Interviewer: The target is an acyl carrier protein from Streptomyces: MDRVQITETVRECVTELIGTTAFSDDDLLADHGLDSLAGVELTLNLEDRFDITFGDDELSFEHFSKVDTIVGLIEAKLGRTVPG

The starting antibody Fv, numbered sequentially along each chain, is: VH: QVQLVQSGAEVKKPGASVKLSCKASGFTLTNYYISWVRQAPGQGLEWMGEIDPEDGETNYAQKFQGRVTITADTSTSTAYMELSSLRSEDTAVYYCARRKPPVTSGWYRWARNYFRSWGQGTLVTVSS VL: DIQMTQSPSSLSASVGDKVTITCHASQGIDVALAWYQQKPGKAPKPLIYAAVILQSGVPSRFSGGGSGADYTLTISSLQPEDFATYYCQQGYGSLWTFGQGTKVEIK

Co-folded model of the target and the binder:
């Protein structure tokens, strides 16, 4: 998957939880209605959609605060799971 | 799509064994723990045990210790549950279910300790 | 094992009623509790985990609460599709256990 496809999928997961597409990729998602409980569900949805598992060092509020930060985390994980 | 596809219904005699399968479709089996949960007719849910498919480590409910064996074959993306010395009270629908691997990060850890996806169930009937 | 006791075992209610189901654990379980809905012939469907978190796609009329050993599932306004059996499940220890179930029926 390229970064554009990853971003689109992440934005879909966020939209499902907050009910709007009216946010930019560098906005704080908490400012758009993503509370801490919805944030937990977001992490589980992302793991399901990308077939990945976040570890202890990745599961933090900061890592899931913005679409751009989430996309960067997912890109890194998908790169680590591919031999090369 | 994420699916846990279970093997078909079984009819067994008392004293026999049964081995059920649970095939992972649309996800990587080693990213999850697989549990087996049964439900006798008209009864509640009963957890039997689980496996970490990555290393084969298992954990069984005390009631089933010694009769249940849970295994995983990562090459076929399939988990198995074998129950031996069957009795009529083992007649039940047997579900496989998956949960996320555990984490220790405070408030995230409890999000890992429930069954987010379930197979369709397999009826095992034990009768003479 | 941590024993989970649900109350009531069954109840009859009408569409629009508020329904509350309780789950008592034999020890404190630090909000490690999930709720499932099951309809006849179907696998259980997760509703709530960590005592209070709604899974995506679950209607907002479902809510969870409680702490320590005592937890609740509330349906604020019962709908026709909510007539089902509900189970709690503790995820605190290494050995998972379920409550015995609560059947919610049409009055």
């Amino acid at each position: 998957m390229d970064r554009v496809q990853i971003t689109e999928t992440v934005r879909e997961c966020v939209t499902e939880l907050i009910g709007t597409t009216a946010f930019s990729d560098d906005d704080l998602l908490a400012d758009h209605g993503l509370d801490s409980l919805a944030g937990v569900e977001l992490t589980l949805n992302l793991e399901d959609r990308f077939d990945i598992t976040f570890g202890d060092d990745e599961l933090s509020f900061e890592h899931f605060s913005k679409v751009d930060t989430i996309v960067g985390l997912i890109e890194a994980k998908l790169g680590r799971t591919v031999p090369g | 799509q994420v699916q846990l596809v279970q093997s078909g219904a079984e009819v067994k005699k008392p004293g026999a064994s049964v081995k059920l399968s649970c095939k992972a479709s649309g996800f990587t089996l080693t990213n999850y723990y697989i549990s087996w949960v049964r439900q006798a007719p008209g009864q509640g849910l009963e957890w039997m045990g689980e496996i970490d498919p990555e290393d084969g480590e298992t954990n069984y409910a005390q009631k089933f210790q010694g009769r249940v064996t849970i295994t995983a074959d990562t090459s076929t993306s399939t988990a198995y549950m074998e129950l031996s010395s069957l009795r009529s009270e083992d007649t039940a629908v047997y579900y496989c279910a998956r949960r996320k691997p555990p984490v220790t990060s405070g408030w995230y850890r409890w999000a890992r300790n429930y069954f987010r996806s379930w197979g369709q169930g397999t009826l095992v009937t034990v009768s003479s | 094992d941590i024993q989970m006791t649900q109350s009531p075992s069954s109840l009859s209610a009408s569409v629009g009623d508020k329904v509350t189901i309780t789950c008592h654990a034999s020890q404190g379980i630090d909000v490690a509790l999930a709720w499932y809905q099951q309809k006849p012939g179907k696998a259980p469907k997760p509703l709530i985990y960590a005592a209070v978190i709604l899974q995506s796609g679950v209607p907002s009329r479902f809510s969870g609460g409680g702490s320590g050993a005592d937890y609740t599932l509330t349906i604020s306004s019962l709908q026709p599709e909510d007539f089902a059996t509900y189970y709690c499940q503790q995820g605190y220890g290494s050995l998972w256990t379920f409550g015995q179930g609560t059947k919610v029926e049409i009055k």

Designer: All structures and binding effects here come from computed models of the complex, not from measurements.

Interviewer: What happens with VH tyrosine 108 to arginine, alanine 111 to valine and arginine 112 to phenylalanine?

Designer: That is predicted to be very harmful. In CDR-H3, VH Tyr108 rested on target Val40 and Leu59, a hydrophobic patch that probably suits arginine poorly. Neither VH Arg108 nor Val111 keeps steady contact, while VH Phe112 trades a salt bridge with target Glu47 for packing.

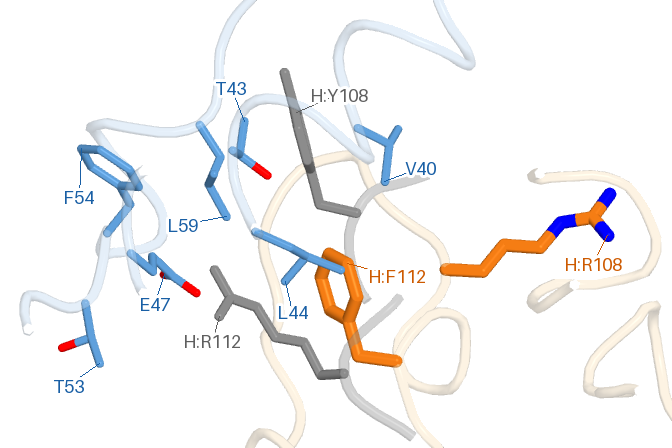
VH arginine 112 to phenylalanine and tyrosine 108 to arginine near target Val40, Leu44, Glu47 and Leu59, with old side chains gray, new ones orange and the target blue. Only one of the repeated predictions is pictured each time, with dashes for its possible hydrogen bonds; the description keeps to bonds found in a majority of the models.

Interviewer: And VH arginine 112 to tyrosine alone?

Designer: It is predicted to be harmless, but no better. The ring covers target Val40, Leu44 and Leu59 and hydrogen-bonds to Thr43, apparently offsetting the lost salt bridge.

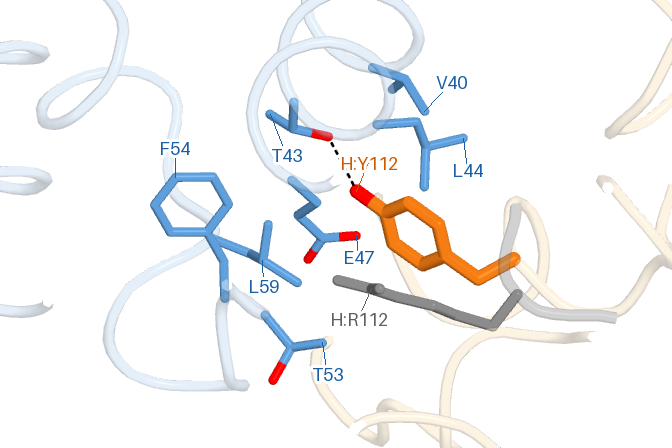
VH arginine 112 to tyrosine near target Val40, Thr43, Leu44, Glu47 and Leu59.

Interviewer: How about VH threonine 28 to glutamine with serine 105 to asparagine?

Designer: The pair is predicted to be neutral. Both retain their backbone hydrogen bonds, to target Asp51 and Asp56 respectively, and VH Asn105 adds one to target Leu59's backbone. The parent sequence stays.

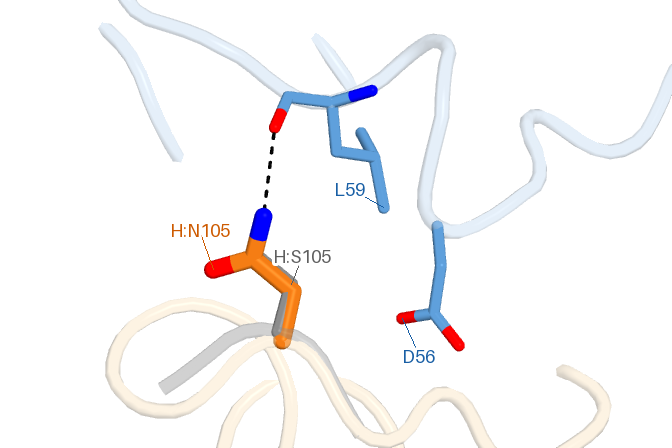
VH serine 105 to asparagine beside target Asp56 and Leu59.

Interviewer: What about VH asparagine 31 to aspartate, valine 103 to isoleucine and threonine 104 to proline?

Designer: These are predicted to be severely harmful, leaving no reliable model of the complex. VH Asn31 bonded to target Asp51 and Thr53, VH Val103 touched target Asp56 and Leu59, and VH Thr104 bonded to that same aspartate. Proline cannot donate hydrogen bonds, which may contribute.

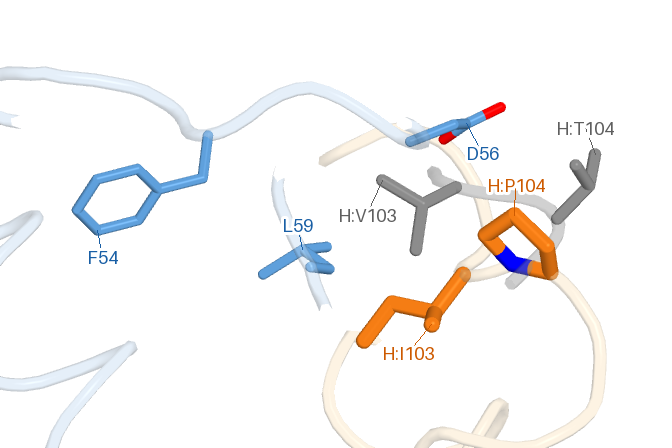
VH valine 103 to isoleucine and threonine 104 to proline near target Phe54, Asp56 and Leu59.

Interviewer: And VH serine 105 to alanine, with VL tyrosine 49 to phenylalanine and valine 52 to threonine?

Designer: This variant is predicted to be very harmful. Without its hydroxyl, framework residue VL Phe49 cannot bond to target Glu41, though it still meets Leu44. VL Thr52 leaves target Leu37, and VH Ala105 only grazes target Asp56. Any of these losses could matter.

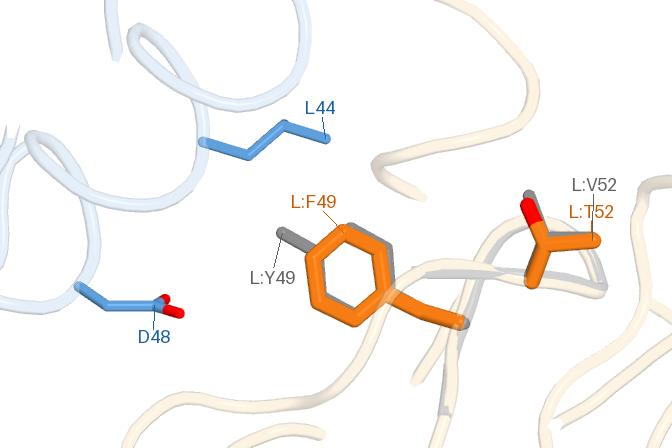
VL tyrosine 49 to phenylalanine and valine 52 to threonine near target Leu44 and Asp48, with the old binder overlaid on the new pose.

Interviewer: What of VH leucine 29 to isoleucine and tyrosine 114 to leucine, plus VL glutamine 55 to glutamate?

Designer: They are predicted to be harmful. These positions had little or no contact, so the damage may be indirect: VH Arg116 loses target Glu41, Leu44 and Asn45. A new negative charge near target Glu41 might also be unwelcome.

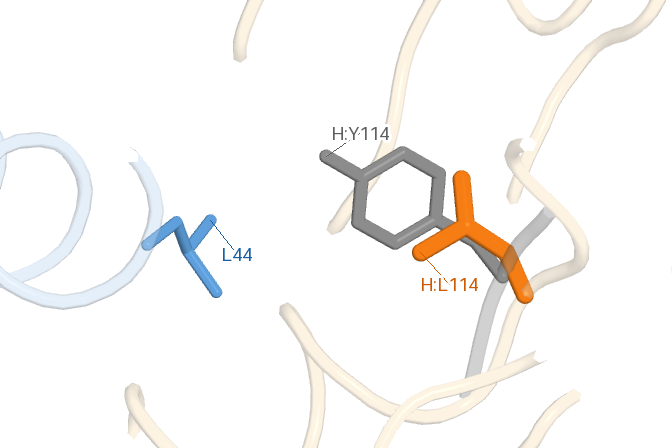
VH tyrosine 114 to leucine beside target Leu44.

Interviewer: How do VH lysine 100 to phenylalanine and arginine 116 to serine fare with VL tyrosine 49 to isoleucine?

Designer: The combination is predicted to be severely harmful, with no dependable binding pose. The two VH residues formed salt bridges across target Glu41, Glu47 and Asp48, and VL Tyr49 bonded to target Glu41. The replacements probably leave this acidic helix short of partners.

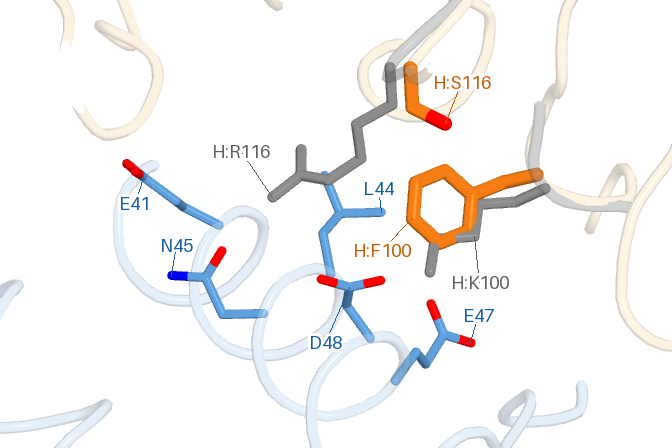
VH lysine 100 to phenylalanine and arginine 116 to serine near target Glu41, Leu44, Glu47 and Asp48.

Interviewer: And VH threonine 28 to serine and tyrosine 108 to valine, with VL leucine 54 to methionine?

Designer: They are predicted to be harmless, without a gain, so the parent sequence stands. VH Ser28 preserves the bonds to target Asp51, and VL Met54 remains peripheral. VH Val108 still meets target Val40 and Leu59, suggesting that a small hydrophobic side chain suffices.

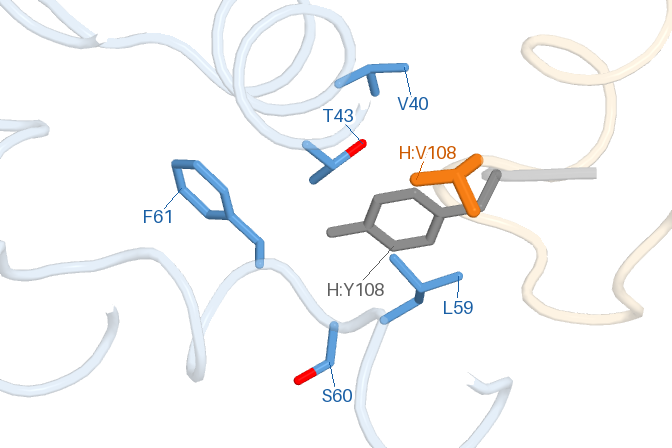
VH tyrosine 108 to valine near target Val40, Thr43 and Leu59.

Interviewer: What does VH lysine 100 to arginine do?

Designer: This mutation is predicted to be helpful and enters the parent sequence. Arginine keeps the salt bridges with target Glu47 and Asp48 and adds a hydrogen bond to Leu44's backbone. Its broader charged group probably reaches more partners, outweighing bonds lost from CDR-H1.

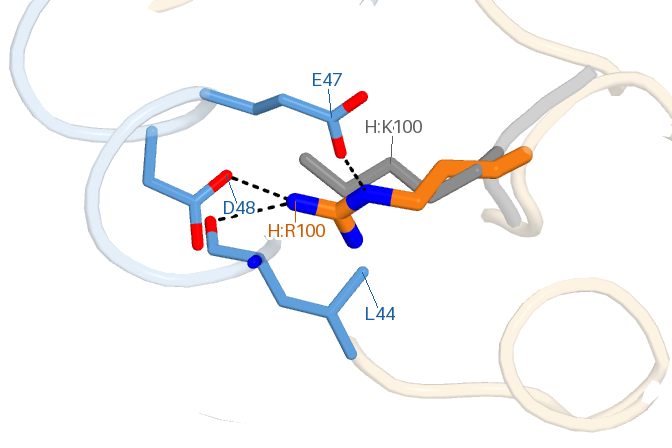
VH lysine 100 to arginine beside target Leu44, Glu47 and Asp48.

Interviewer: And VH tyrosine 108 to valine with tyrosine 114 to asparagine?

Designer: Together they are predicted to be helpful, and both are carried forward. VH Val108 holds target Val40 and Leu59, while VH Asn114 makes no steady contact. Neighbouring VH Trp107 gains hydrogen bonds to target Ser36, perhaps because it has more room. That valine also appeared in a neutral variant, so it cannot take sole credit.

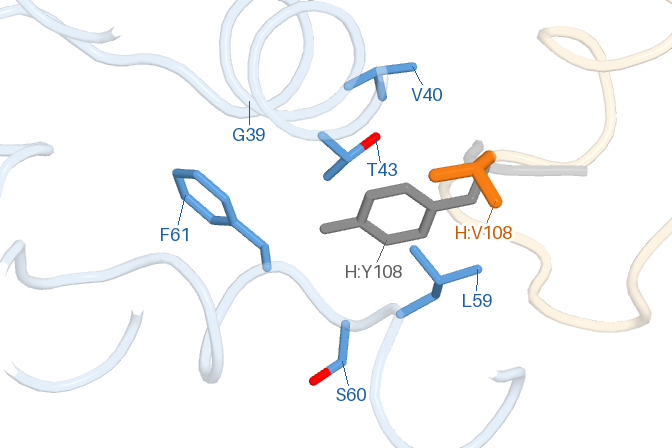
VH tyrosine 108 to valine near target Val40, Thr43, Leu59 and Phe61.

Interviewer: How about VL valine 52 to isoleucine?

Designer: It is predicted to be neutral. The longer CDR-L2 side chain turns a glancing touch on target Leu37 into real packing, but valine stays.

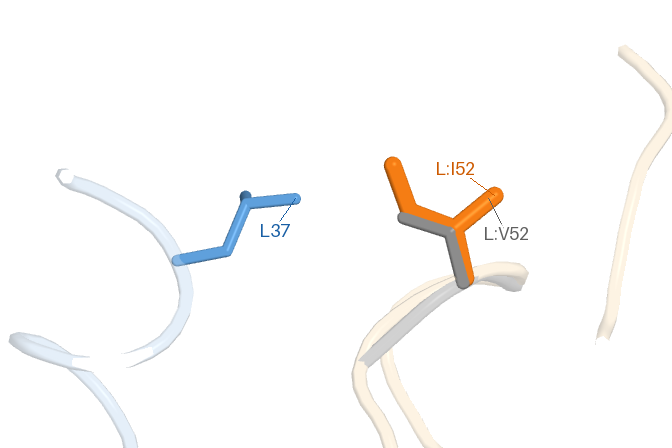
VL valine 52 to isoleucine beside target Leu37.

Interviewer: What about VH serine 105 to arginine, with VL tyrosine 49 to glycine and isoleucine 53 to valine?

Designer: That set is predicted to be very harmful. VH Arg105 keeps the bond to target Leu59's backbone, so the VL losses look likelier causes. VL Gly49 gives up target Val40, Glu41 and Leu44, and VL Val53 shifts from target Leu37 and Val40 to Glu41.

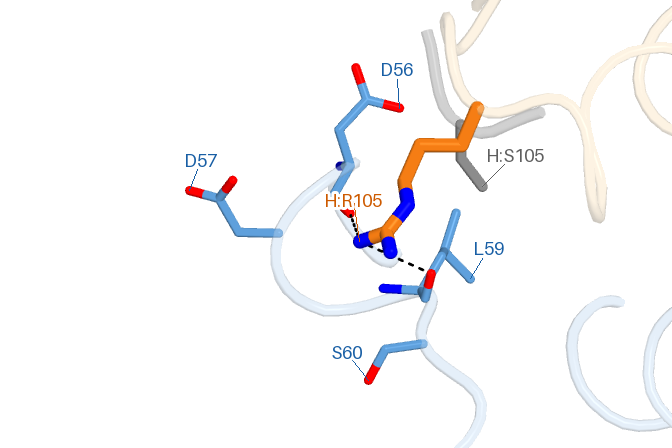
VH serine 105 to arginine near target Asp56, Asp57, Leu59 and Ser60.

Interviewer: And VH threonine 104 to aspartate and arginine 112 to tyrosine, plus VL serine 56 to threonine?

Designer: All three join the parent sequence, as the variant is predicted to be helpful. VL Thr56 keeps the bonds to target Glu41 and Asn45 and adds packing on Glu16 and Leu17, plausibly through its extra methyl. VH Tyr112 rests on target Leu44, which the arginine by now only brushed. VH Asp104 keeps its backbone bond to target Asp56 but brings like charges together, so it may simply be tolerated.

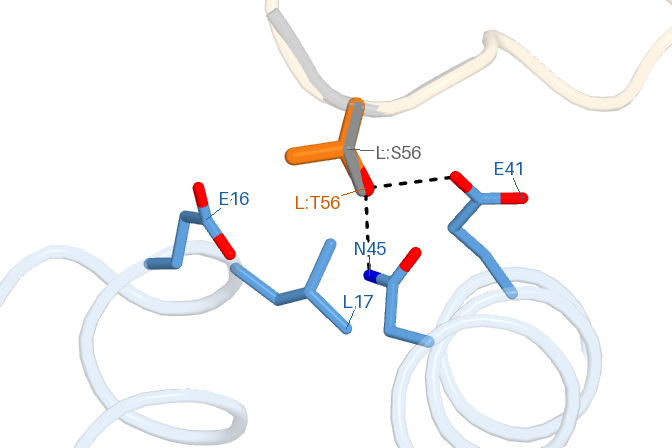
VL serine 56 to threonine near target Glu16, Leu17, Glu41 and Asn45.

Interviewer: What happens with VH arginine 116 to tyrosine and VL tyrosine 49 to tryptophan?

Designer: The pair is predicted to be severely harmful, and no trustworthy pose emerges. Both original residues engaged target Glu41 and Leu44. Losing the positive charge and hydroxyl there, or crowding the site with larger rings, could explain it.

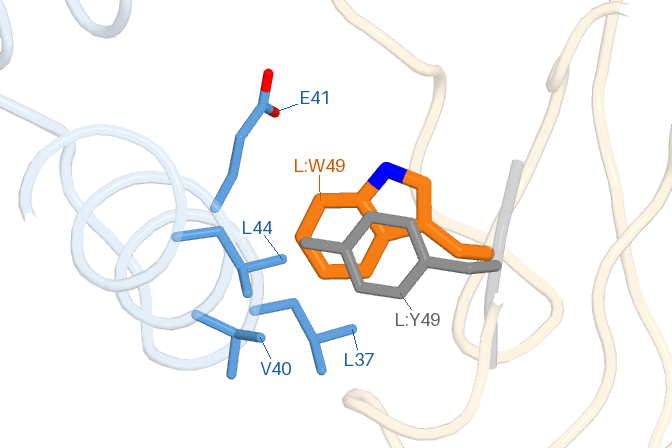
VL tyrosine 49 to tryptophan near target Leu37, Val40, Glu41 and Leu44.

Interviewer: And VH phenylalanine 27 to methionine and serine 105 to valine, with VL glutamine 55 to lysine?

Designer: These are predicted to be harmless, with no advantage, and are not kept. VH Val105 swaps a hydrogen bond for packing on target Asp56 and Leu59. VH Met27 and VL Lys55 stay at the fringe.

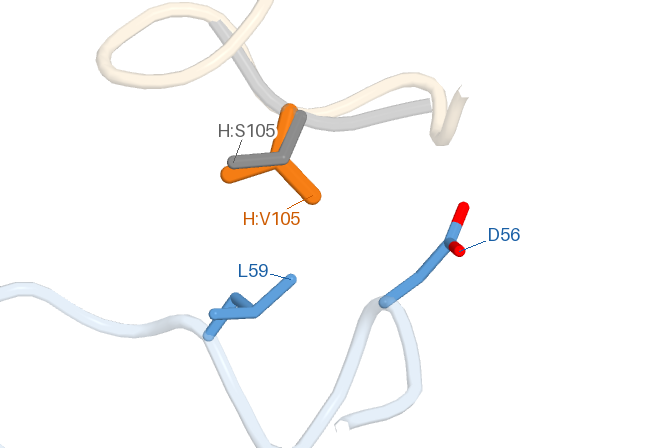
VH serine 105 to valine beside target Asp56 and Leu59.

Interviewer: How about VH arginine 98 to tyrosine and valine 103 to isoleucine, with VL tyrosine 49 to isoleucine?

Designer: They are predicted to be severely harmful, giving no credible complex. The mutations remove the groups that bonded to target Asp48 and Glu41 and enlarge the side chain against Leu59. Their effects cannot be separated.

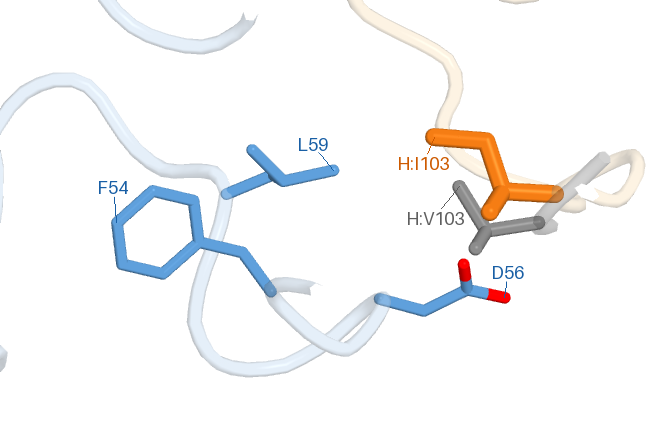
VH valine 103 to isoleucine near target Phe54, Asp56 and Leu59.

Interviewer: Which design comes out best?

Designer: The one with VH Arg100, Asp104, Val108, Tyr112 and Asn114, plus VL Thr56. It is predicted to be far better than the start, with a confidently modelled interface: VH: QVQLVQSGAEVKKPGASVKLSCKASGFTLTNYYISWVRQAPGQGLEWMGEIDPEDGETNYAQKFQGRVTITADTSTSTAYMELSSLRSEDTAVYYCARRRPPVDSGWVRWAYNNFRSWGQGTLVTVSS VL: DIQMTQSPSSLSASVGDKVTITCHASQGIDVALAWYQQKPGKAPKPLIYAAVILQTGVPSRFSGGGSGADYTLTISSLQPEDFATYYCQQGYGSLWTFGQGTKVEIK

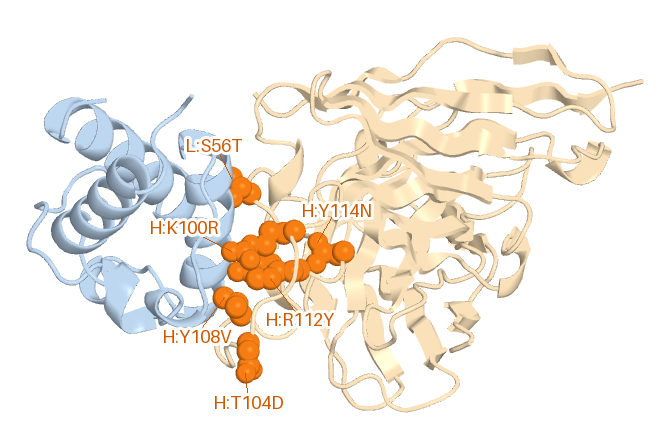
The whole final complex, with the target pale blue, the binder pale orange and the changed side chains as orange spheres.

Interviewer: What does this target want from a binder?

Designer: The predictions favor positive charges along its acidic helix: VH Arg98, Arg100 and Arg116 facing target Asp48, Glu47 and Glu41 respectively. They also favor hydrophobic cover for target Leu37, Val40, Leu44 and Leu59, supplied by VH Val103, Trp107, Val108 and Tyr112 and VL Val52 and Ile53. VH Trp107 reaches further, to target Phe61 and Phe64.

Around target Glu41, they favor hydroxyl groups, from VL Thr56 and Tyr49. Every variant replacing that tyrosine is predicted to be very harmful, although it never changes alone. VH positions 28 and 105 appear more forgiving.

The models argue against stripping partners from the acidic helix, and more tentatively against arginine at VH 108, isoleucine at VH 103 and proline at VH 104, each seen only alongside other mutations.